# Substitutions in a nanobody against Gemella flavin reductase

The target was a flavin reductase from Gemella, possibly a single domain of the protein.

Target sequence: MFGENKVEINTTKLYYGFPVILVGYKDDKFKYNATTTSSSYTLGNTITICLRSDSCSAKYIKKYREFSVNLPCDNLMTEIEICGFFSNHNKLQQADLPYTIGKYTDTPLIDECFLSLECVVNKIVEDSGYTHIIGEIKRRLVDNKLLSEDGTLLGDKVRTVHFVGDSDKRVYRFLKEETASLGDFVEDGTSSCS

Starting nanobody: DVQLVESGGGLVQPGGSLRLSCAASGFTFSDVIMGWFRQAPGKEREFIGAIGPSGKVAYYADSEQGRFTISRDNSKNTLYLQMNSLRPEDTAVYYCAKAKLDDFPIDEPKDYDYWGQGTLVTVSS

In silico complex, binder last:
């Protein structure tokens, strides 16, 4: 029943289904720290993340020009909220999140996240109180349960957590178990006379 | 308009208990994270804790020692702070606040867009 009657909404922020990520970074006070955000995307060998310009994470990523991106499943909801809700804390310690230091970066790779990226900053854009960070992906790590025998990512096993909502109310959404293959929804336009 | 009105402050002896209330109006109370802060004379506003929209989970500052409990009653649009084992250093103006949810952090004053006028709690013998 969608698409028949739209109305205007007036909101300062709209989340229409963004994956939740944990950004790992070097922190002068705590050595390594993490923060929760959802504004990100990848294109080719690049990733863009967006952070508040006044955050400790933005400050330290601008200083050290390295960061990690770590994707949690729904078994880490408490840790997601700890890393998101508190400022000026050692959130890796507070959330009891074990981590490994990167091979190419001095950043924490969160062991319990199913996917980790090591990133170096390529470009930073400041706009309207937000810091947009474009990084080059130096290394991709994924839990081996998410790889087929020939090294293909098992997309049907990937279970990201998503934000949906606005400035007044926000919910987590979780992916359905059901999947479809690319191309399943386009009818075969070729037919045989035989 | 959003309105938050604290009540229940007053004079209490050390070791005593006090329950603060915050009456909310002008928004869908059950949809938002609510927080409690306090400000002692000459100090900055200090985060005490916050509570999720359903009231099932509350988050407290690391400095909290388990003496305070945050709750809410969504049928009455009311936020509560139960304070036990009060000490003279708990003397402060106590504020309730509505989280703005622009960003993730909820533990600093800038994370909140509406505030009550505060209620004074004085702990002295």
């Amino acid at each position: 029943m969608f698409g028949e009657n739209k109305v205007e909404i007036n909101t300062t922020k709209l989340y229409y289904g963004f994956p939740v990520i944990l950004v790992g970074y070097k922190d002068d006070k705590f050595k390594y720290n993490a923060t929760t955000t959802s504004s990100s995307y990848t294109l080719g060998n690049t990733i863009t993340i967006c952070l508040r310009s006044d955050s400790c994470s933005a400050k330290y990523i601008k200083k050290y020009r390295e960061f990690s991106v770590n994707l949690p499943c729904d078994n880490l909801m408490t840790e997601i909220e700890i890393c998101g809700f508190f400022s000026n804390h050692n959130k890796l310690q507070q959330a009891d999140l074990p981590y490994t230091i990167g091979k190419y970066t001095d950043t924490p790779l969160i062991d319990e996240c199913f996917l980790s990226l090591e990133c170096v900053v390529n470009k930073i854009v400041e706009d309207s109180g937000y810091t947009h960070i474009i990084g080059e992906i130096k290394r991709r790590l994924v839990d081996n349960k998410l790889l087929s025998e020939d090294g293909t990512l098992l997309g049907d096993k990937v279970r990201t957590v998503h934000f949906v909502g606005d400035s007044d109310k926000r919910v987590y959404r979780f992916l359905k178990e059901e999947t479809a293959s690319l191309g399943d929804f386009v009818e075969d336009g070729t037919s045989s006379c035989s | 308009d959003v309105q938050l009105v604290e009540s229940g402050g007053g004079l209490v002896q050390p070791g005593g208990s006090l329950r603060l209330s915050c009456a909310a109006s002008g928004f869908t109370f059950s949809d938002v994270i609510m927080g409690w802060f306090r400000q002692a004379p000459g100090k900055e506003r200090e985060f005490i804790g916050a509570i999720g929209p359903s009231g099932k989970v509350a988050y407290y500052a690391d400095s909290e020692q388990g003496r305070f409990t945050i709750s809410r009653d969504n049928s009455k649009n009311t936020l509560y702070l139960q304070m036990n084992s009060l000490r003279p250093e708990d003397t402060a103006v106590y504020y309730c606040a509505k989280a703005k949810l622009d960003d993730f952090p909820i533990d600093e004053p800038k994370d909140y867009d509406y505030w009550g006028q505060g209620t004074l709690v004085t702990v002295s013998s």

The site included a helical stretch of the target (E81, G84, F85), the loop after it (F86 to H89), strand residues such as T36, T37, R52 and R170, and the charged loop residues K13 and D54. The 125-residue nanobody engaged it mainly through CDR3. Numbering is sequential along each chain and follows no antibody scheme.

All structures and outcomes were computed, and none was measured. Each trial was compared with the reference, the best design up to that point.

## Trial 1: Y59F

Binder Y59, in CDR2, hydrogen-bonded to target E81 and rested against F85 and F86. The Y59F variant showed poorer predicted binding and was dropped. It could not be placed reliably on the target. Since phenylalanine lacks only the hydroxyl, losing the bond to E81 was the likely cost.

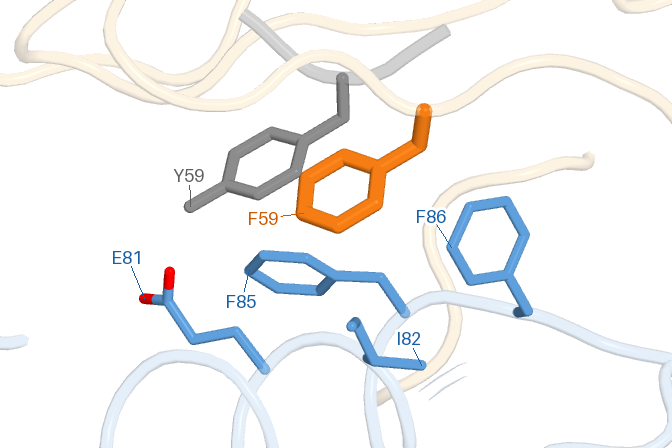
Y59F, with the old side chain in gray, the new one in orange, and target E81, I82, F85 and F86 in blue. Dashes in these pictures mark polar contacts in a single prediction; the description keeps to bonds found in a majority of the models.

## Trial 2: Y59I/E108T

The same tyrosine was replaced together with CDR3 residue E108, which lay against target S87. As a result of Y59I/E108T, predicted affinity fell, and the reference stood. No dependable pose emerged. Isoleucine cannot reproduce the bond to E81, but its effect could not be separated from that of E108T.

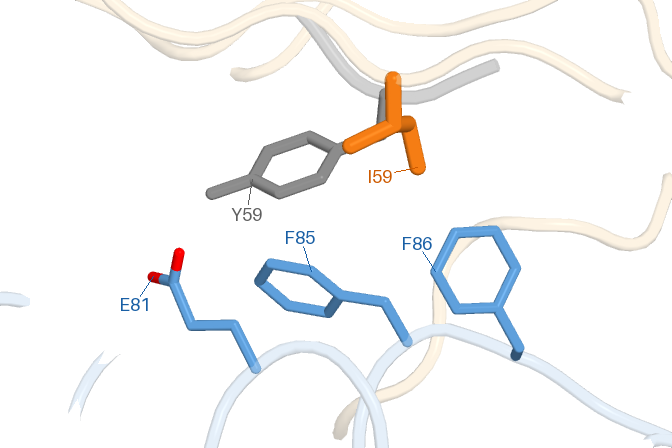
Y59I near target E81, F85 and F86, with the variant laid onto the earlier design's pose.

## Trial 3: K110S

K110, in CDR3, formed a salt bridge with target D54 while sitting near the positive charge of R52. Carrying K110S, the binder formed a weaker predicted interaction than the reference and was set aside. Its placement was uncertain. The salt bridge, which a short, neutral serine cannot make, probably outweighed any repulsion from R52.

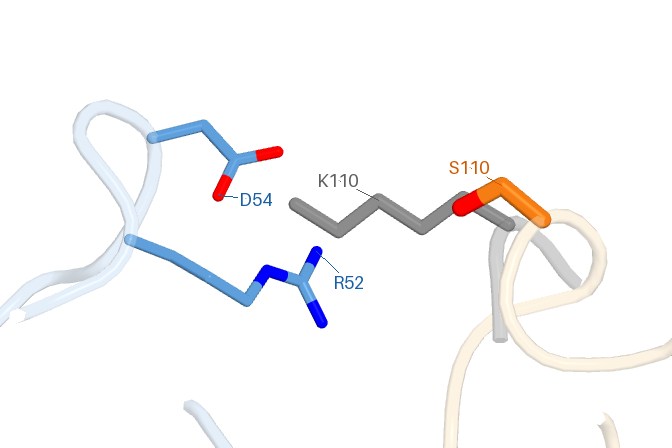
K110S beside target R52 and D54.

## Trial 4: D107Y

D107, in CDR3, packed against target F86 and S87 and hydrogen-bonded to both the backbone and side chain of S87. The D107Y variant showed far poorer predicted binding and was discarded. No reliable complex was obtained. A compact carboxylate can accept hydrogen bonds close against a loop, an arrangement that a bulky tyrosine probably could not match.

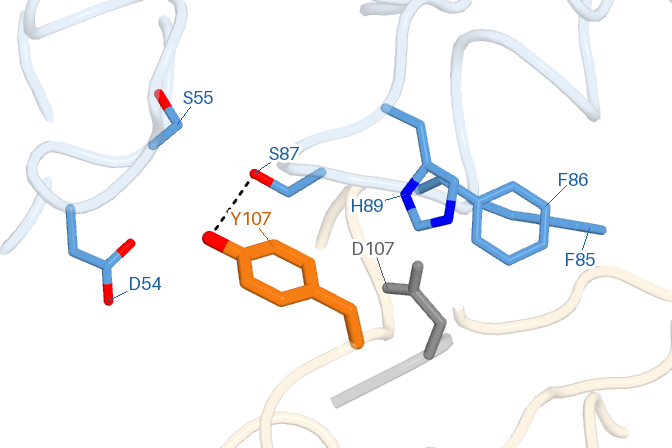
D107Y among target D54, F85, F86, S87 and H89.

## Trial 5: P105R

P105, in CDR3, lay against target R52. As a result of P105R, predicted affinity rose, and the variant became the reference.

R105 formed a salt bridge with target D54 and a backbone-to-backbone hydrogen bond with G84, despite the like charge of R52 nearby. Elsewhere, binder L101 gained packing against target R170 and binder D102 a salt bridge with K13, while binder I33 lost contact with F85. The benefit could have come from the new charge or from removing proline, which has no backbone NH to donate.

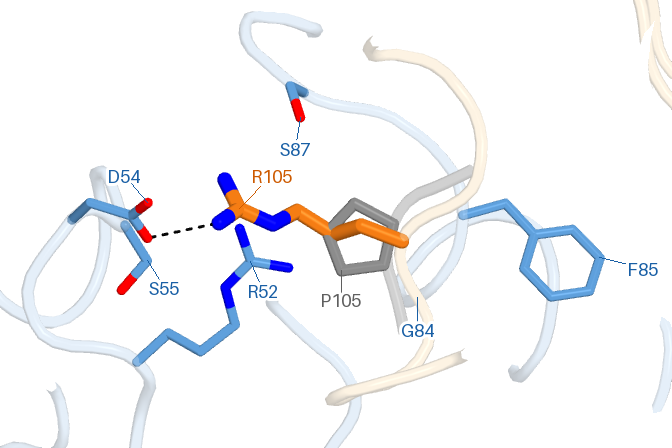
P105R with target R52, D54, G84 and F85.

## Trial 6: D103E/R105G

In CDR3, D103 packed against target R52 and formed a salt bridge with it, while R105 engaged D54 and G84. Carrying D103E/R105G, the binder formed a predicted interaction that roughly matched that of the reference, which was retained.

E103 still lay against R52 and hydrogen-bonded to its backbone. G105 lost the salt bridge but kept the backbone bond to G84. Binder E108 gained a hydrogen bond to target S87, and binder K110 engaged D54 more extensively. The lost salt bridges were apparently either dispensable or compensated.

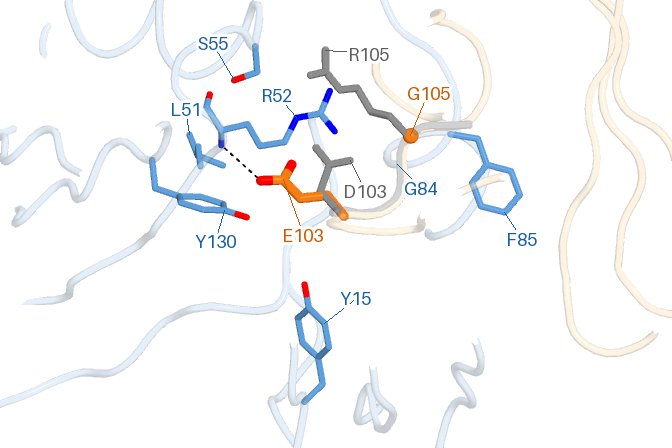
D103E/R105G with target Y15, R52, G84, F85 and Y130.

## Trial 7: Y59M

Binder Y59 still combined a hydrogen bond to target E81 with packing against F85 and F86. The Y59M variant showed poorer computed binding and was not kept. Methionine preserved contact with both phenylalanines, and binder I33 regained contact with F85, but the E81 bond was gone. Together with Y59F, this suggested that hydrophobic packing alone could not replace the tyrosine.

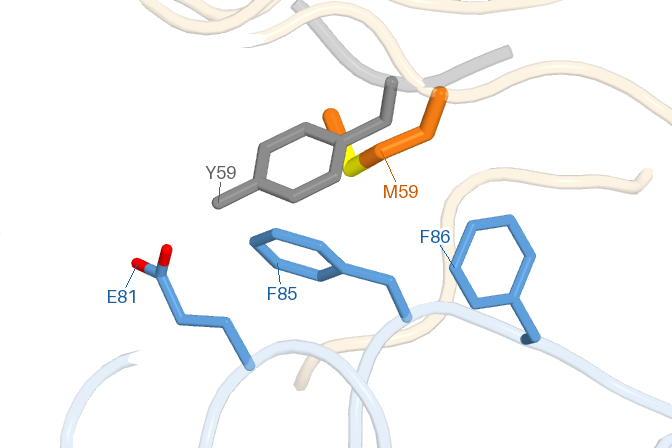
Y59M beside target E81, F85 and F86.

## Trial 8: D31W/D102Q

D31, in CDR1, formed a salt bridge with target K169. D102, in CDR3, paired likewise with target K13 and bonded through its own backbone to Y15. With D31W/D102Q, predicted affinity was neither clearly gained nor lost, and the reference stayed.

W31 lay against target D168 and K169. Q102 kept the K13 packing and the Y15 bond and added a hydrogen bond to Y130. These contacts may have offset the lost salt bridges, although opposing effects of the two substitutions could not be excluded.

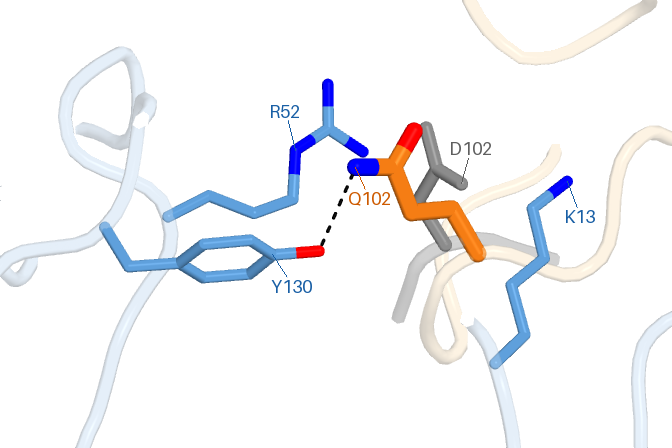
D102Q with target K13, R52 and Y130.

## Trial 9: R105G

Binder R105, with its salt bridge to target D54 and backbone bond to G84, was now replaced alone. Carrying R105G, the binder was predicted to interact about as strongly as the reference, so arginine stayed.

Glycine retained the G84 bond, and binder E108 again gained a hydrogen bond to target S87. Because the whole side chain could go at little cost, the benefit of P105R probably came largely from freeing the backbone of proline's constraints.

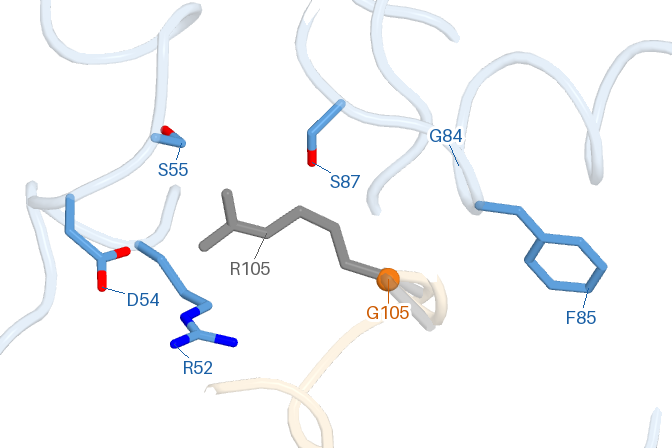
R105G with target R52, D54, G84 and S87.

## Trial 10: F104N/D107I

F104, in CDR3, nestled among target T36, T37, G84 and F163, while binder D107 held the loop at F86 and S87. The F104N/D107I variant showed far poorer predicted binding and was rejected. Its contacts could not be assigned with confidence. A small polar residue replaced an aromatic ring, and a hydrophobic one replaced a hydrogen-bond acceptor, so either mismatch could have contributed.

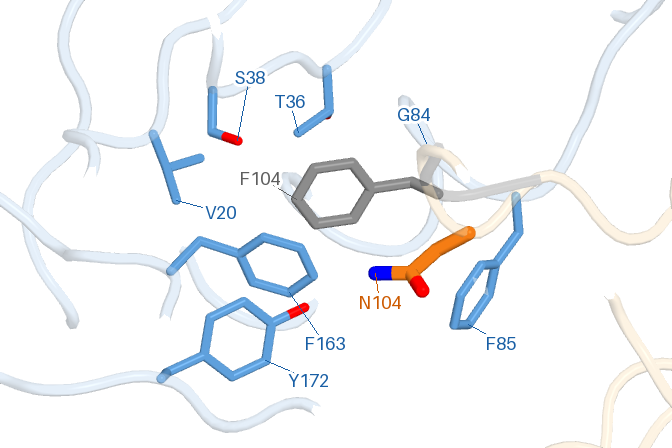
F104N among target V20, T36, G84, F163 and Y172.

## Trial 11: D31K/K110Y

Binder D31 and K110 formed salt bridges with target K169 and D54, respectively. As a result of D31K/K110Y, predicted affinity fell sharply, leaving the reference in place. There was no trustworthy pose to inspect. K31 might have been repelled by K169, and tyrosine, like serine earlier, removed the charge facing D54. The share of each remained unknown.

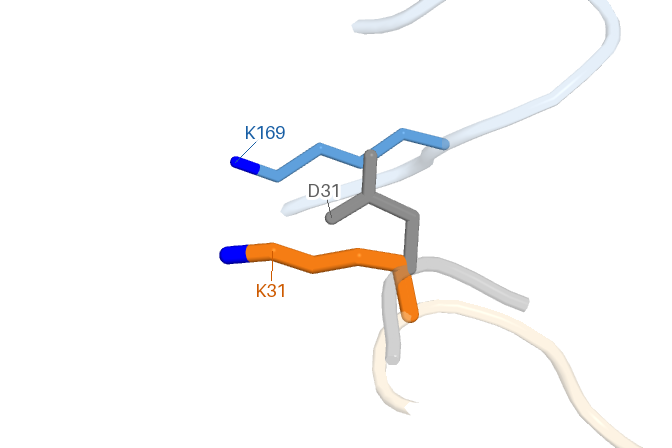
D31K beside target K169.

## Trial 12: Y59R/F104Q

Two binder aromatics were replaced: Y59, which touched target E81, F85 and F86, and F104, which touched T36, T37, G84 and F163. Carrying Y59R/F104Q, the binder formed a far weaker predicted interaction than the reference and was dropped. Its position on the target was unresolved. Exchanging rings for flexible polar chains plausibly cost packing, though neither substitution was isolated.

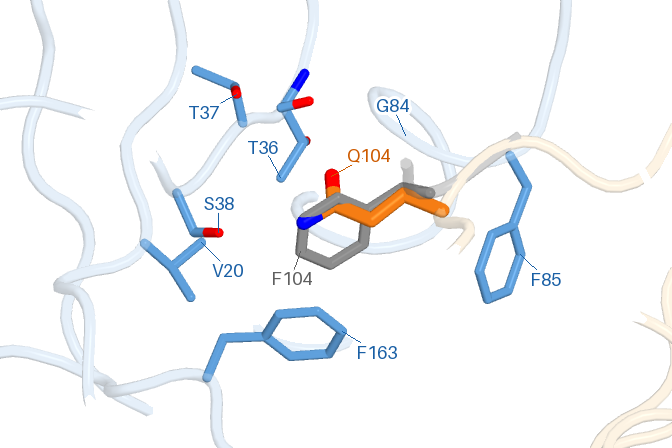
F104Q near target T36, T37, G84 and F163, with the variant laid onto the earlier design's pose.

## Trial 13: K100S/L101P

In CDR3, K100 and L101 both hydrogen-bonded through their backbones to target R170, and L101 also packed against it. The K100S/L101P variant showed far better predicted binding and became the reference, with P105R retained.

S100 hydrogen-bonded to target K13 through both backbone and side chain, and also to the backbone of S167. P101 kept the backbone bond to R170. Binder D103 left target R52 for hydrogen bonds with T37, S38 and R170, and binder K110 no longer sat close to the charge of R52. Proline's restricted backbone, perhaps helped by the smaller serine, may have favored a loop shape that fitted the site better.

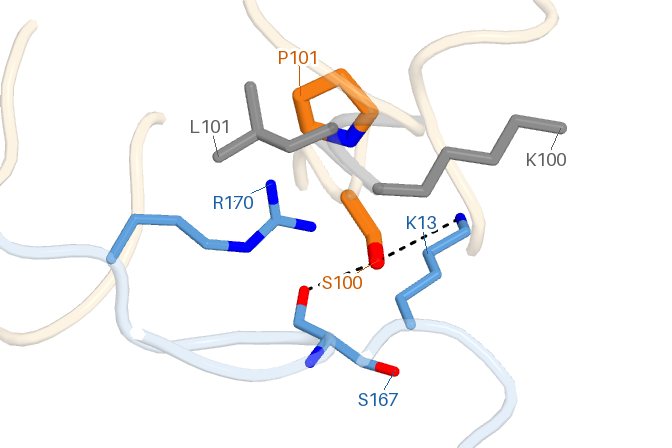
K100S/L101P with target K13, S167 and R170.

## Trial 14: P101L

Binder P101, whose backbone bonded to target R170, was returned to leucine while S100 remained. As a result of P101L, much predicted affinity was lost, so proline was kept.

Leucine retained the R170 bond and packed against that residue again, and binder S100 and K110 picked up other contacts. However, S100 lost its backbone bond to target K13 and its bond to S167, and binder D103 lost its bond to S38. Proline therefore mattered alongside S100, probably by positioning its neighbors. Whether serine was also needed remained untested.

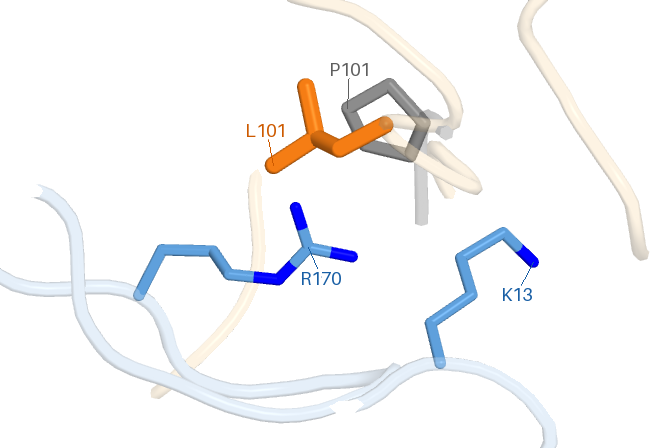
P101L beside target K13 and R170.

## Trial 15: D103E

Binder D103 now lay against target T37, hydrogen-bonded to T37 and S38, and reached R170 through its backbone. The D103E variant showed essentially unchanged predicted binding, and aspartate stayed. Glutamate kept those contacts and added bonds to target S39 and the backbone of S38. The additions brought no evident benefit, perhaps because a longer side chain costs more to immobilize.

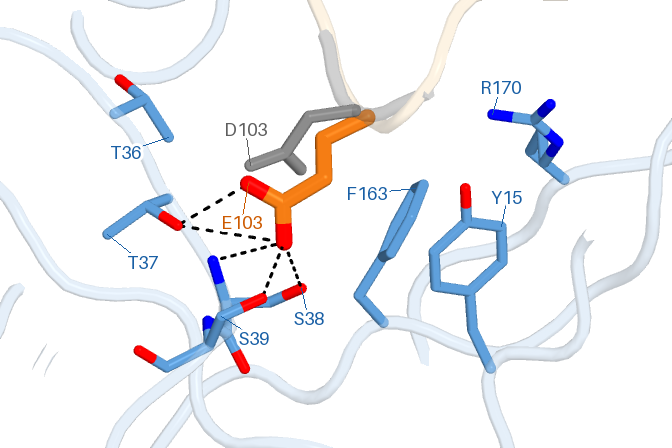
D103E with target T37, S38, S39 and R170.

## Trial 16: P101L/D102E

Binder P101 bonded to target R170. Its neighbor D102 formed a salt bridge with target K13, hydrogen-bonded to Y15 and Y130, and packed against R52 and Y130. Carrying P101L/D102E, the binder formed a far weaker predicted interaction than the reference and was not adopted.

L101 again packed against R170. E102 kept the Y15 and Y130 bonds but touched K13 without a salt bridge. Binder S100 lost the same bonds as in trial 14, and binder D103 lost its bond to target T37. Since P101L alone had caused a large predicted loss, the effect of D102E was unclear.

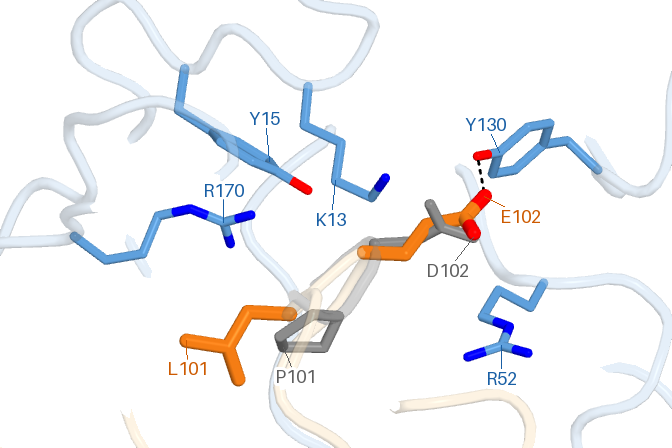
P101L/D102E with target K13, Y15, R52, Y130 and R170.

## Final design: K100S/L101P/P105R

The best design came from trial 13 and was predicted to bind far better than the starting nanobody, with a confidently modelled interface.

Final sequence: DVQLVESGGGLVQPGGSLRLSCAASGFTFSDVIMGWFRQAPGKEREFIGAIGPSGKVAYYADSEQGRFTISRDNSKNTLYLQMNSLRPEDTAVYYCAKASPDDFRIDEPKDYDYWGQGTLVTVSS

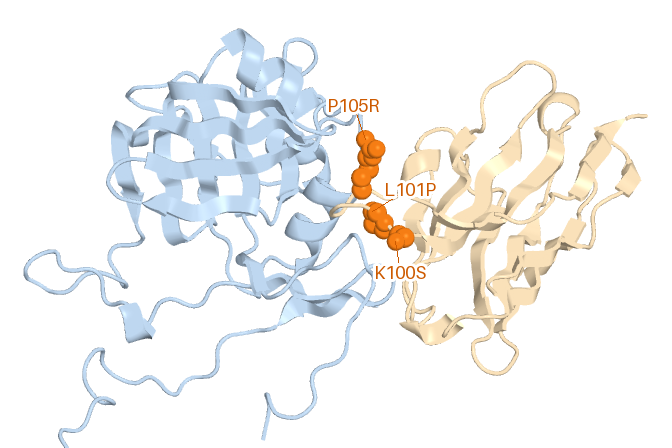
The final complex, with the target in pale blue, the binder in pale orange, and the K100S, L101P and P105R side chains as orange spheres.

## What this target wants from a binder

The predictions favored a CDR3 shaped to hydrogen-bond with the site. Proline at binder position 101, alongside serine at 100, supported bonds to target K13, S38 and S167. At position 105, arginine and glycine served about equally, pointing to a backbone able to bond with target G84.

They also favored tyrosine at binder position 59 for target E81, F85 and F86, aspartate at 107 for S87, and lysine at 110 for D54. Binder F104 ended up among target V20, T36, T37, G84, F163 and Y172, and an aromatic ring there appeared valuable, although it was only replaced in paired substitutions. Position 103 accepted either acidic residue, and D31W/D102Q was tolerated as a pair.

The changes to avoid, on these predictions, were restoring leucine at 101 or proline at 105, removing the hydroxyl at 59 or the charge at 110, and placing a bulky residue at 107. Polar residues at 104 and lysine at 31 were suspect on less direct evidence. Extra side-chain contacts did not by themselves ensure stronger predicted binding.